The target is a glutathione S-transferase family protein from Alphaproteobacteria.

Target sequence: MYVLHYYPDTASLAVRMVLAELGVQHRCELIDREGGALSSPAYRALQPLGLIPALETPDGTMFETAAILLYLSDRHPGLAPAPDAPDRGDFLKWLFFTSTNAHTTLLQLFYPERTAGPECVPQVLAHALPKMKRFLALLDGAATANPGWLSPDRPTILGYYVAMLMHWLGGFGAEHPLQINAADYPALYKVLTMLEGQHATEAIAEDEGLGPTPFTAPLA

Starting minibinder: GEEEREEEAERLVLLFFAFAYILSISRRKLPREELRELEELFKEFKEGAGDSKRVEEVKEKVAKKLLEFYEKHGDEIFKQLAEELLKL

Here is the predicted structure of the unmutated complex.
């Protein structure tokens, strides 16, 4: 029995979609963020930085979005290369590229004050935006070869992770200086369009109010 | 001279991203009807970016609006945003 500690508009979206896609038994626990639950000793025992998500598993509590996704895909086959698959190494390097480079840069775009304080926000943003676009272009390039771990033909954990990033990045608004449009990344766009059609996505998009195109044209 | 033009170009880039952040924070914290003037001021910045006098006028109007948000809503973030903007 898995328990996902989540909140709308967070990285928990990626884990939530993967749990639904796998069809594994789970419960989603909405964090009382407004009531200060992220700072509570109870939550900090699950995630020491007070960040989202955290997943309770039969094997213990986990955090780090990429680690949770990898754990789930290894326990429940179908959304990633198996540990002994020939393309496992390629999958792992792009999963961790996404976690350490793309996701980190996304946080610099949304919370630039966390990097170097409020006085350096414009400088942080000026560097983070082109860096984010470069990382998405590299992921788009990787998707062009239609690898099994980032494919428009089937859902994958890396596909859902990228979809969560694009949900955030496309939601700044059409005229916003930080807006990144999924259509600028053609191979990723095909993956995102396929994922928007998954039953798992439709159910969660309805529940969280994300609209009909949560990854390719998110609501501002 | 040339150094002064490069410094102004760099300043304009920083102002652009300061406005981006101001819009992001304001959208998270304010009702949509209070955002219209900020959005129009950002349009004025983009349209007048080649005119340093117009850029200063927009910068000062945005800072004034942020201080009005601070007085109306009591949220210190708006005062901080205004102070940081005026340093640019």
């Amino acid at each position: 029995m898995y328990v996902l500690h989540y909140y709308p508009d967070t990285a928990s979206l990626a884990v939530r979609m993967v749990l639904a896609e796998l069809g594994v038994q789970h419960r989603c626990e909405l964090i009382d963020r407004e009531g200060g639950a992220l700072s509570s000793p109870a939550y900090r025992a699950l995630q020491p930085l007070g960040l989202i998500p955290a997943l309770e598993t039969p094997d213990g509590t986990m955090f780090e979005t990429a680690a949770i996704l990898l754990y789930l895909s290894d326990r429940h086959p179908g959304l990633a290369p198996a540990p002994d698959a020939p393309d496992r190494g390629d999958f792992l390097k792009w999963l961790f590229f996404t976690s350490t480079n793309a996701h980190t840069t996304l946080l610099q775009l949304f919370y630039p004050e966390r990097t170097a304080g409020p006085e350096c926000v414009p400088q942080v943003l000026a560097h983070a935006l082109p860096k984010m676009k470069r990382f998405l272009a590299l992921l788009d390039g990787a998707a062009t070869a239609n690898p099994g771990w980032l494919s428009p033909d089937r859902p994958t954990i890396l596909g859902y992770y990228v979809a969560m990033l694009m949900h955030w990045l496309g939601g700044f608004g059409a005229e916003h200086p930080l807006q990144i449009n999924a259509a600028d990344y053609p191979a990723l766009y095909k993956v995102l369009t396929m994922l928007e059609g998954q039953h798992a996505t439709e159910a969660i998009a309805e529940d969280e109010g994300l609209g009909p195109t949560p990854f390719t044209a998110p609501l501002a | 001279g040339e150094e002064e033009r490069e410094e102004e170009a760099e300043r304009l880039v920083l102002l652009f991203f300061a406005f981006a952040y101001i819009l992001s924070i304001s959208r998270r914290k304010l009702p949509r009807e209070e955002l219209r003037e900020l959005e129009e001021l950002f349009k004025e910045f983009k349209e007048g970016a080649g005119d340093s006098k117009r850029v200063e006028e927009v910068k000062e109007k945005v800072a004034k609006k942020l201080l009005e948000f601070y007085e109306k809503h009591g949220d210190e973030i708006f005062k901080q945003l205004a102070e940081e903007l005026l340093k640019l």

Every structure and outcome here is a computed prediction, not a laboratory measurement.

Q: On the binder's first helix, Ala20 touches target His176 and Pro177, while Tyr21 meets target Pro112, Val121 and Glu113. After Ala20Leu, Tyr21Phe and the peripheral Leu88Trp, is predicted binding more or less avid?

A: Far less avid. No reliable complex emerges, so the starting design remains the baseline. Leucine may be too bulky for alanine's spot.

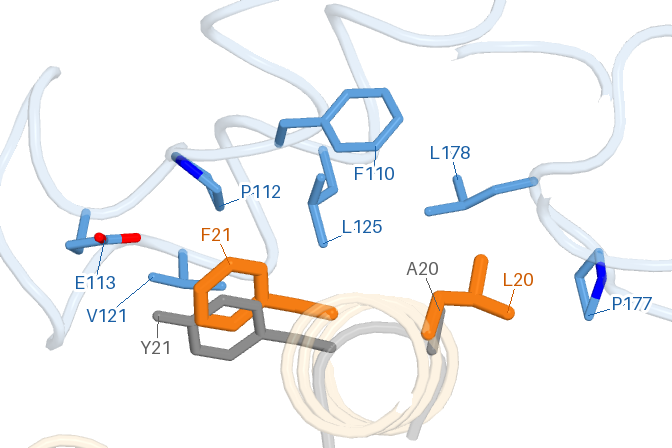
Tyr21Phe and Ala20Leu near target Pro112, Glu113 and Pro177, with old side chains gray, new ones orange and target residues blue. Here and below, any dashes link polar atoms that lie close in one sampled model; the text counts only contacts that most of the models share.

Q: Binder Ser24 hydrogen-bonds to target His176; Leu35 and Lys43, on helix 2, make no lasting contact. Would Ser24Thr, Leu35Tyr and Lys43Arg change predicted binding?

A: Yes, it strengthens, and this variant becomes the baseline. Thr24 keeps that bond and adds one through its backbone, while Tyr35 grazes the same histidine. Binder Ala20 and Leu23 gain contact with target Leu178 and Pro177, respectively. Threonine may seat the helix better, though all three mutations could contribute.

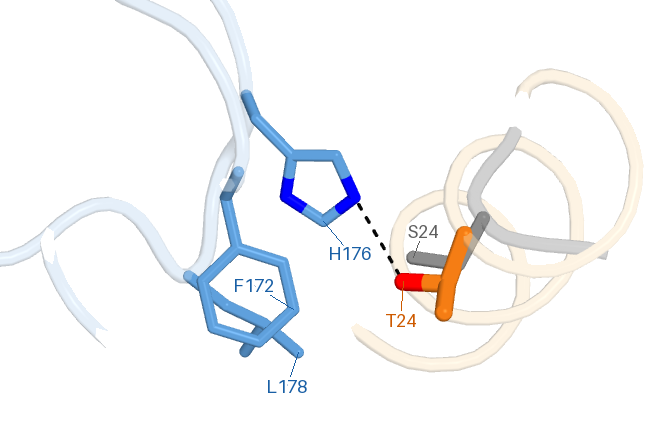
Ser24Thr beside target Phe172, His176 and Leu178.

Q: Binder Leu14 rests on target Pro122 and Gln123; Ala18 and Leu88 just brush that proline. Are Leu14Tyr, Ala18Val and Leu88Met a predicted gain, loss or neutral?

A: A large loss. Val18 presses on target Pro122, Tyr14 slips off it, and binder Glu84 loses its contacts. Added bulk probably pushes the helix away.

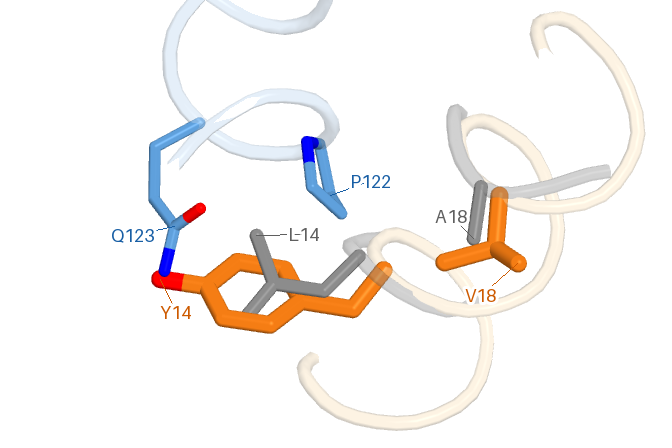
Leu14Tyr and Ala18Val beside target Pro122 and Gln123.

Q: Binder Ala20 sits against target Pro177 and Leu178, Tyr35 grazes target His176, and Glu84, on helix 4, meets target Pro118 and Glu119. Could Ala20Gln, Tyr35Phe and Glu84Asp cost some grip?

A: Yes, the modelled grip loosens drastically, leaving no credible pose. Crowding at position 20 is again a suspect.

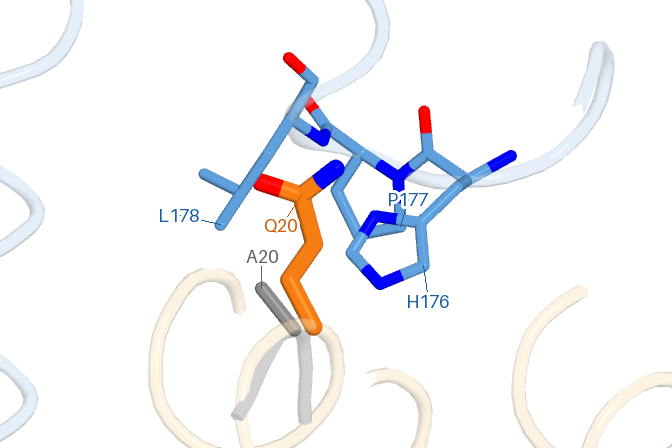
Ala20Gln overlaid on the baseline pose, by target His176, Pro177 and Leu178.

Q: Binder Ala20 and Leu23 touch target Pro177, and Arg27 hydrogen-bonds to the target backbone at Gly171, Phe172 and Ala220. Ala20Pro, Leu23Ser and Arg27His would impair recognition: true?

A: True, and severely, in the prediction. The binder finds no convincing placement. Proline can distort a helix, and the shorter replacements may not reach their partners.

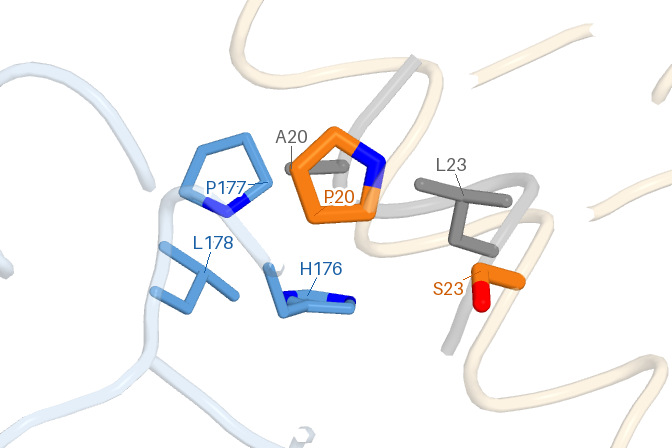
Ala20Pro and Leu23Ser near target His176, Pro177 and Leu178.

Q: Binder Leu14 covers target Pro122 and Gln123, Ala20 meets the target's His176 loop, and Arg27 holds target backbone. After Leu14Phe, Ala20Gly and Arg27Ala, is predicted binding more or less avid?

A: Less avid. Phe14 keeps leucine's partners, but Gly20 loses its packing and Ala27 touches nothing steadily. Trimming these two probably sacrifices useful contact.

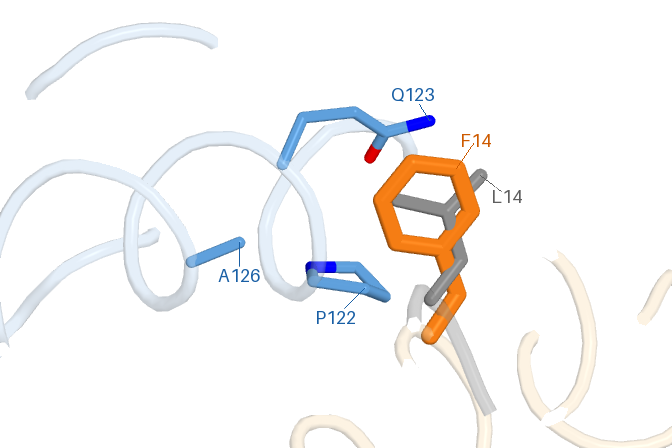
Leu14Phe beside target Pro122, Gln123 and Ala126.

Q: Binder Ala20 lies against target Pro177, Tyr21 hydrogen-bonds to target Glu113, and Gln80 touches target Pro118. Would Ala20Leu, Tyr21Phe and Gln80His change predicted binding?

A: Yes, it weakens sharply, with no dependable pose. The first two mutations have now fared badly with different companions, which casts suspicion on one or both.

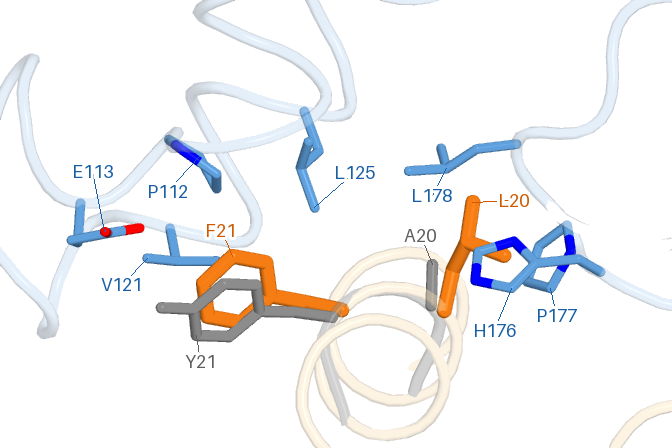
Tyr21Phe and Ala20Leu overlaid on the baseline pose, near target Glu113, Val121 and Pro177.

Q: Binder Thr24 bonds to target His176, Arg28 skims target Tyr111, and Glu84 meets target Pro118 and Glu119. Are Thr24Asn, Arg28Ala and Glu84Lys a predicted gain, loss or neutral?

A: A loss. Lys84 forms a salt bridge with target Glu119, but Asn24 trades its hydrogen bonds for contact with target Phe172, and Ala28 falls out of reach. The new charge pair apparently cannot compensate.

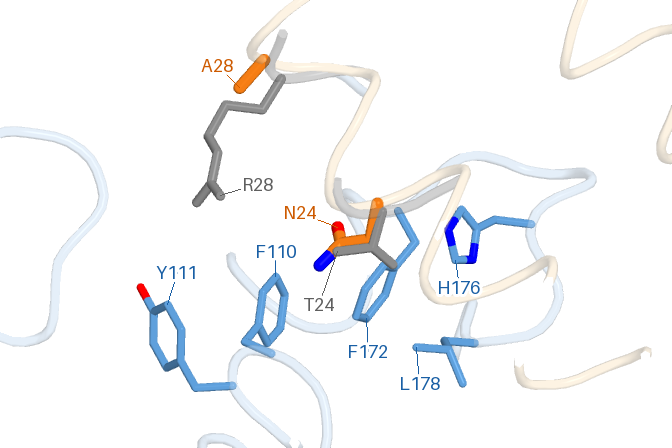
Thr24Asn and Arg28Ala near target Tyr111, Phe172 and His176.

Q: Binder Tyr21 lies on target Pro112 and Val121 and bonds to target Glu113; Val13 and Arg28 lightly touch target Ala126 and Tyr111, respectively. Could Val13Ala, Tyr21Phe and Arg28Lys cost some grip?

A: No, the predicted grip stays about the same, and the baseline is kept. Phe21 preserves the packing without the hydrogen bond, so the hydroxyl looks dispensable. That makes Ala20Leu the likelier culprit in the earlier pairings.

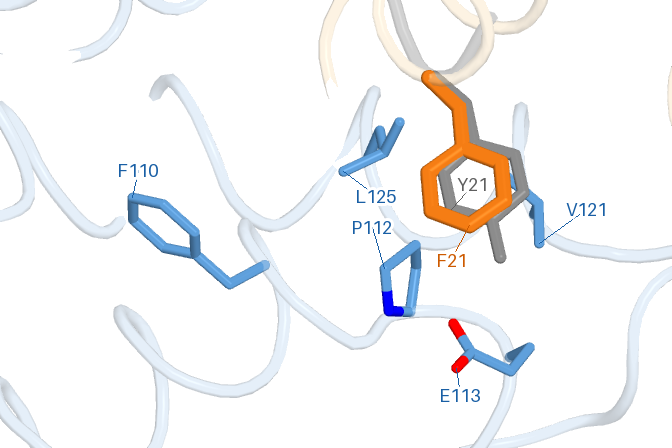
Tyr21Phe beside target Pro112, Glu113 and Val121.

Q: Binder Leu23 leans on target Pro177, while Ala18 and Arg28 graze target Pro122 and Tyr111, respectively. Ala18Gly, Leu23Phe and Arg28Ser would impair recognition: true?

A: True, as modelled, even though Phe23 adds contact with target His176 and Ser28 gives up little. The contacts offer no clear explanation, but glycine may destabilize the helix.

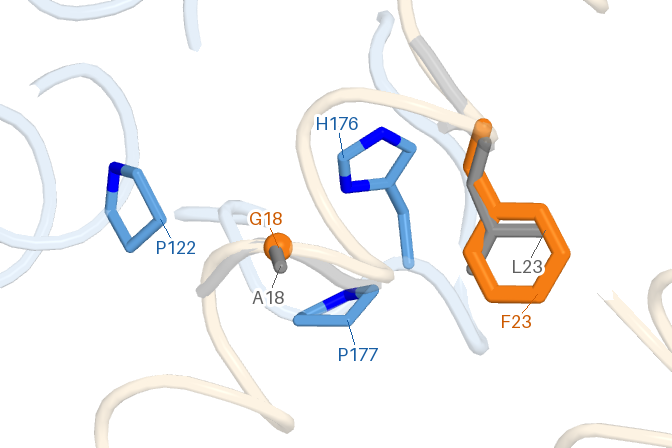
Leu23Phe and Ala18Gly near target Pro122, His176 and Pro177.

Q: Binder Leu23 and Phe42 both press on target Pro177, and Ala18 brushes target Pro122. After Ala18Val, Leu23Ser and Phe42Ser, is predicted binding more or less avid?

A: Much less avid. Neither serine reaches target Pro177, Val18 packs against target Pro122, and binder Thr24 and Arg27 shed hydrogen bonds. Uncovering one proline while crowding the other plausibly shifts the helix.

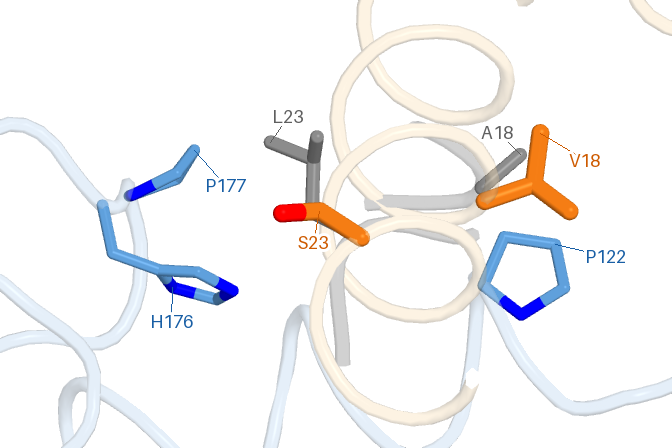
Leu23Ser and Ala18Val near target Pro122, His176 and Pro177.

Q: Binder Phe16 touches target Pro177, Tyr21 covers target Pro112 and Val121, and Arg27 bonds to target backbone. Would Phe16Tyr, Tyr21Leu and Arg27Glu change predicted binding?

A: Yes, it becomes far weaker, and no trustworthy complex forms. Glutamate cannot donate hydrogen bonds to backbone carbonyls, though losing the ring at 21 may also matter.

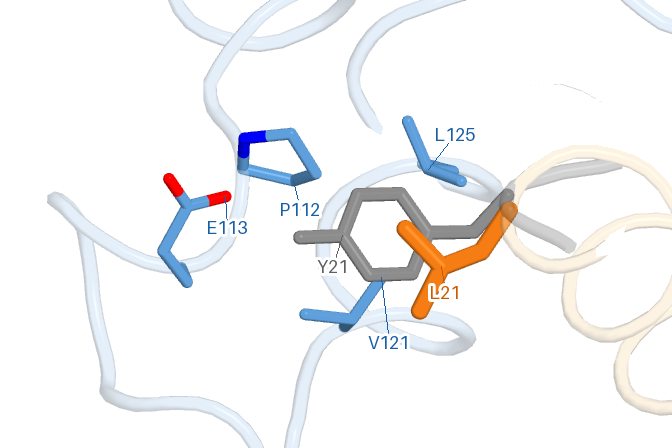
Tyr21Leu beside target Pro112, Glu113 and Val121.

Q: Binder Tyr21 sits on target Pro112 and Val121, Tyr35 skims target His176, and Glu84 meets target Pro118 and Glu119. Are Tyr21Trp, Tyr35Trp and Glu84Asp a predicted gain, loss or neutral?

A: A loss. Trp21 still packs, but Trp35 loses touch, Asp84 sits near the like-charged target Glu119, and binder Thr24 and Arg27 lose hydrogen bonds. Repulsion and an oversized ring could both contribute.

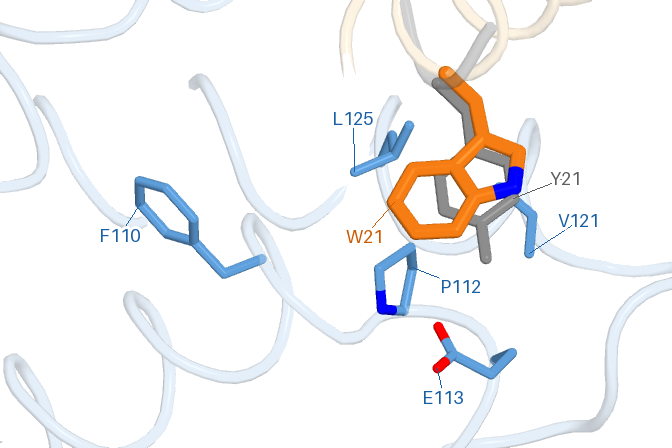
Tyr21Trp beside target Pro112, Glu113 and Val121.

Q: Binder Tyr21 contacts target Pro112, Glu113 and Val121; Ala18 and Lys46 graze target Pro122 and Glu175, respectively. Could Ala18Leu, Tyr21Glu and Lys46Gly cost some grip?

A: Yes, the computed grip loosens greatly. Glu21 retains only target Val121, Leu18 presses on target Pro122, and binder Glu84 disengages. An acid likely suits this greasy patch poorly, and enlarging Ala18 again accompanies a steep drop.

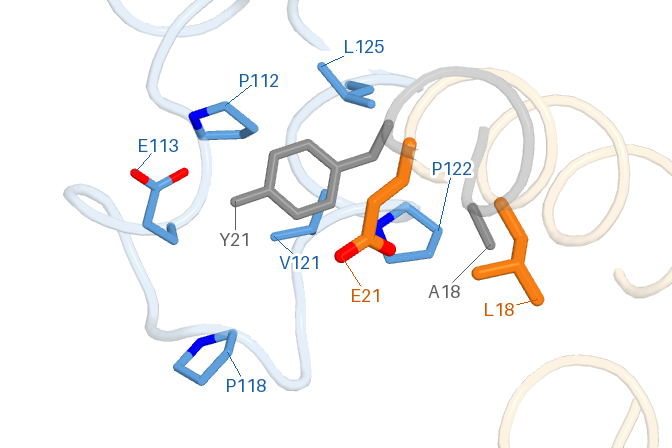
Tyr21Glu and Ala18Leu near target Pro112, Glu113, Val121 and Pro122.

Q: Binder Arg27 bonds to target Gly171, Phe172 and Ala220, Glu39 brushes target Glu175, and Glu84 meets target Pro118 and Glu119. Arg27Lys, Glu39Ile and Glu84Phe would impair recognition: true?

A: Not true; predicted recognition improves, and this variant becomes the baseline. Lys27 keeps the bond to target Gly171 and still packs on the other two residues. Ile39 rests against target Glu175, which now forms a salt bridge with binder Arg43, and Phe84 covers target Glu119 and Pro122. Binder Ala20 gives up its backbone hydrogen bond. Removing acids that faced target acids probably helps, though no mutation is tested alone.

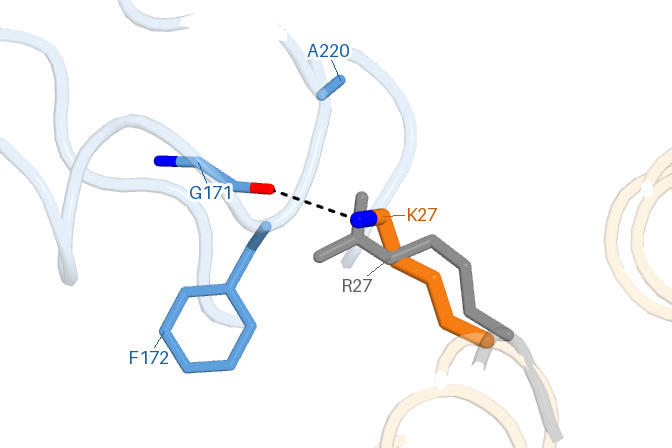
Arg27Lys beside target Gly171, Phe172 and Ala220.

Q: Binder Phe17 nestles among target Pro122, Leu125, Ala126, Leu129 and Leu178, Ala20 touches target Pro177, and Thr24 bonds to target His176. After Phe17Met, Ala20Lys and Thr24Ile, is predicted binding more or less avid?

A: Far less avid, with no well-defined pose. The variant removes a central ring, enlarges position 20 and deletes a bonding hydroxyl, any of which might be responsible.

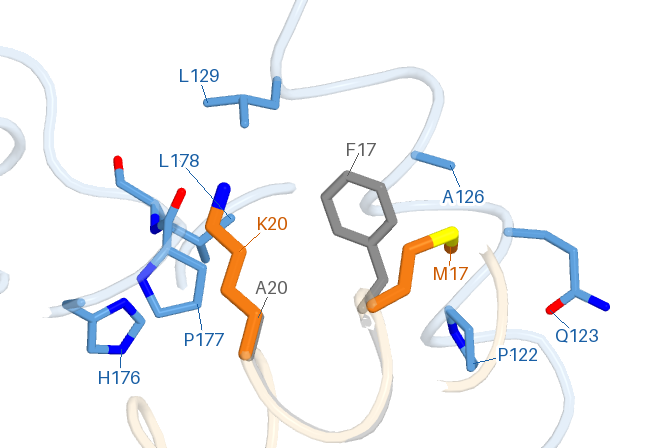
Phe17Met and Ala20Lys overlaid on the baseline pose, near target Pro122, Leu129, Pro177 and Leu178.

The best design carries Ser24Thr, Arg27Lys, Leu35Tyr, Glu39Ile, Lys43Arg and Glu84Phe, and is predicted to bind far better than the start.

Final sequence: GEEEREEEAERLVLLFFAFAYILTISKRKLPREEYRELIELFREFKEGAGDSKRVEEVKEKVAKKLLEFYEKHGDEIFKQLAEFLLKL

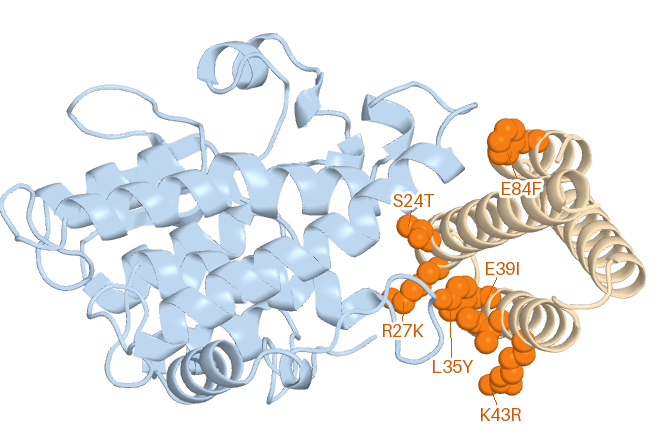
The final complex, with the target pale blue, the binder pale orange and side chains that differ from the start as orange spheres.

For this target, the predictions favor a first helix with hydrophobic side chains at 14 and 17, Phe17 lying in the patch around target Leu125 and Leu129. Position 21 suits tyrosine or phenylalanine over target Pro112 and Val121. Binder Phe16, Leu23 and Phe42 supply nonpolar cover for target Pro177. Alanine looks best at 18 and 20, where space appears tight.

Around that core, the predictions favor threonine at 24 to bond with target His176, and a long, positive side chain at 27 to reach target Gly171. Near target Glu175 and Glu119, they favor nonpolar residues at binder positions 39 and 84, with arginine at 43. They argue against bulk at 18 or 20, glycine or proline in the first helix, stripping the cover from target Pro177, and acids facing the target's glutamates.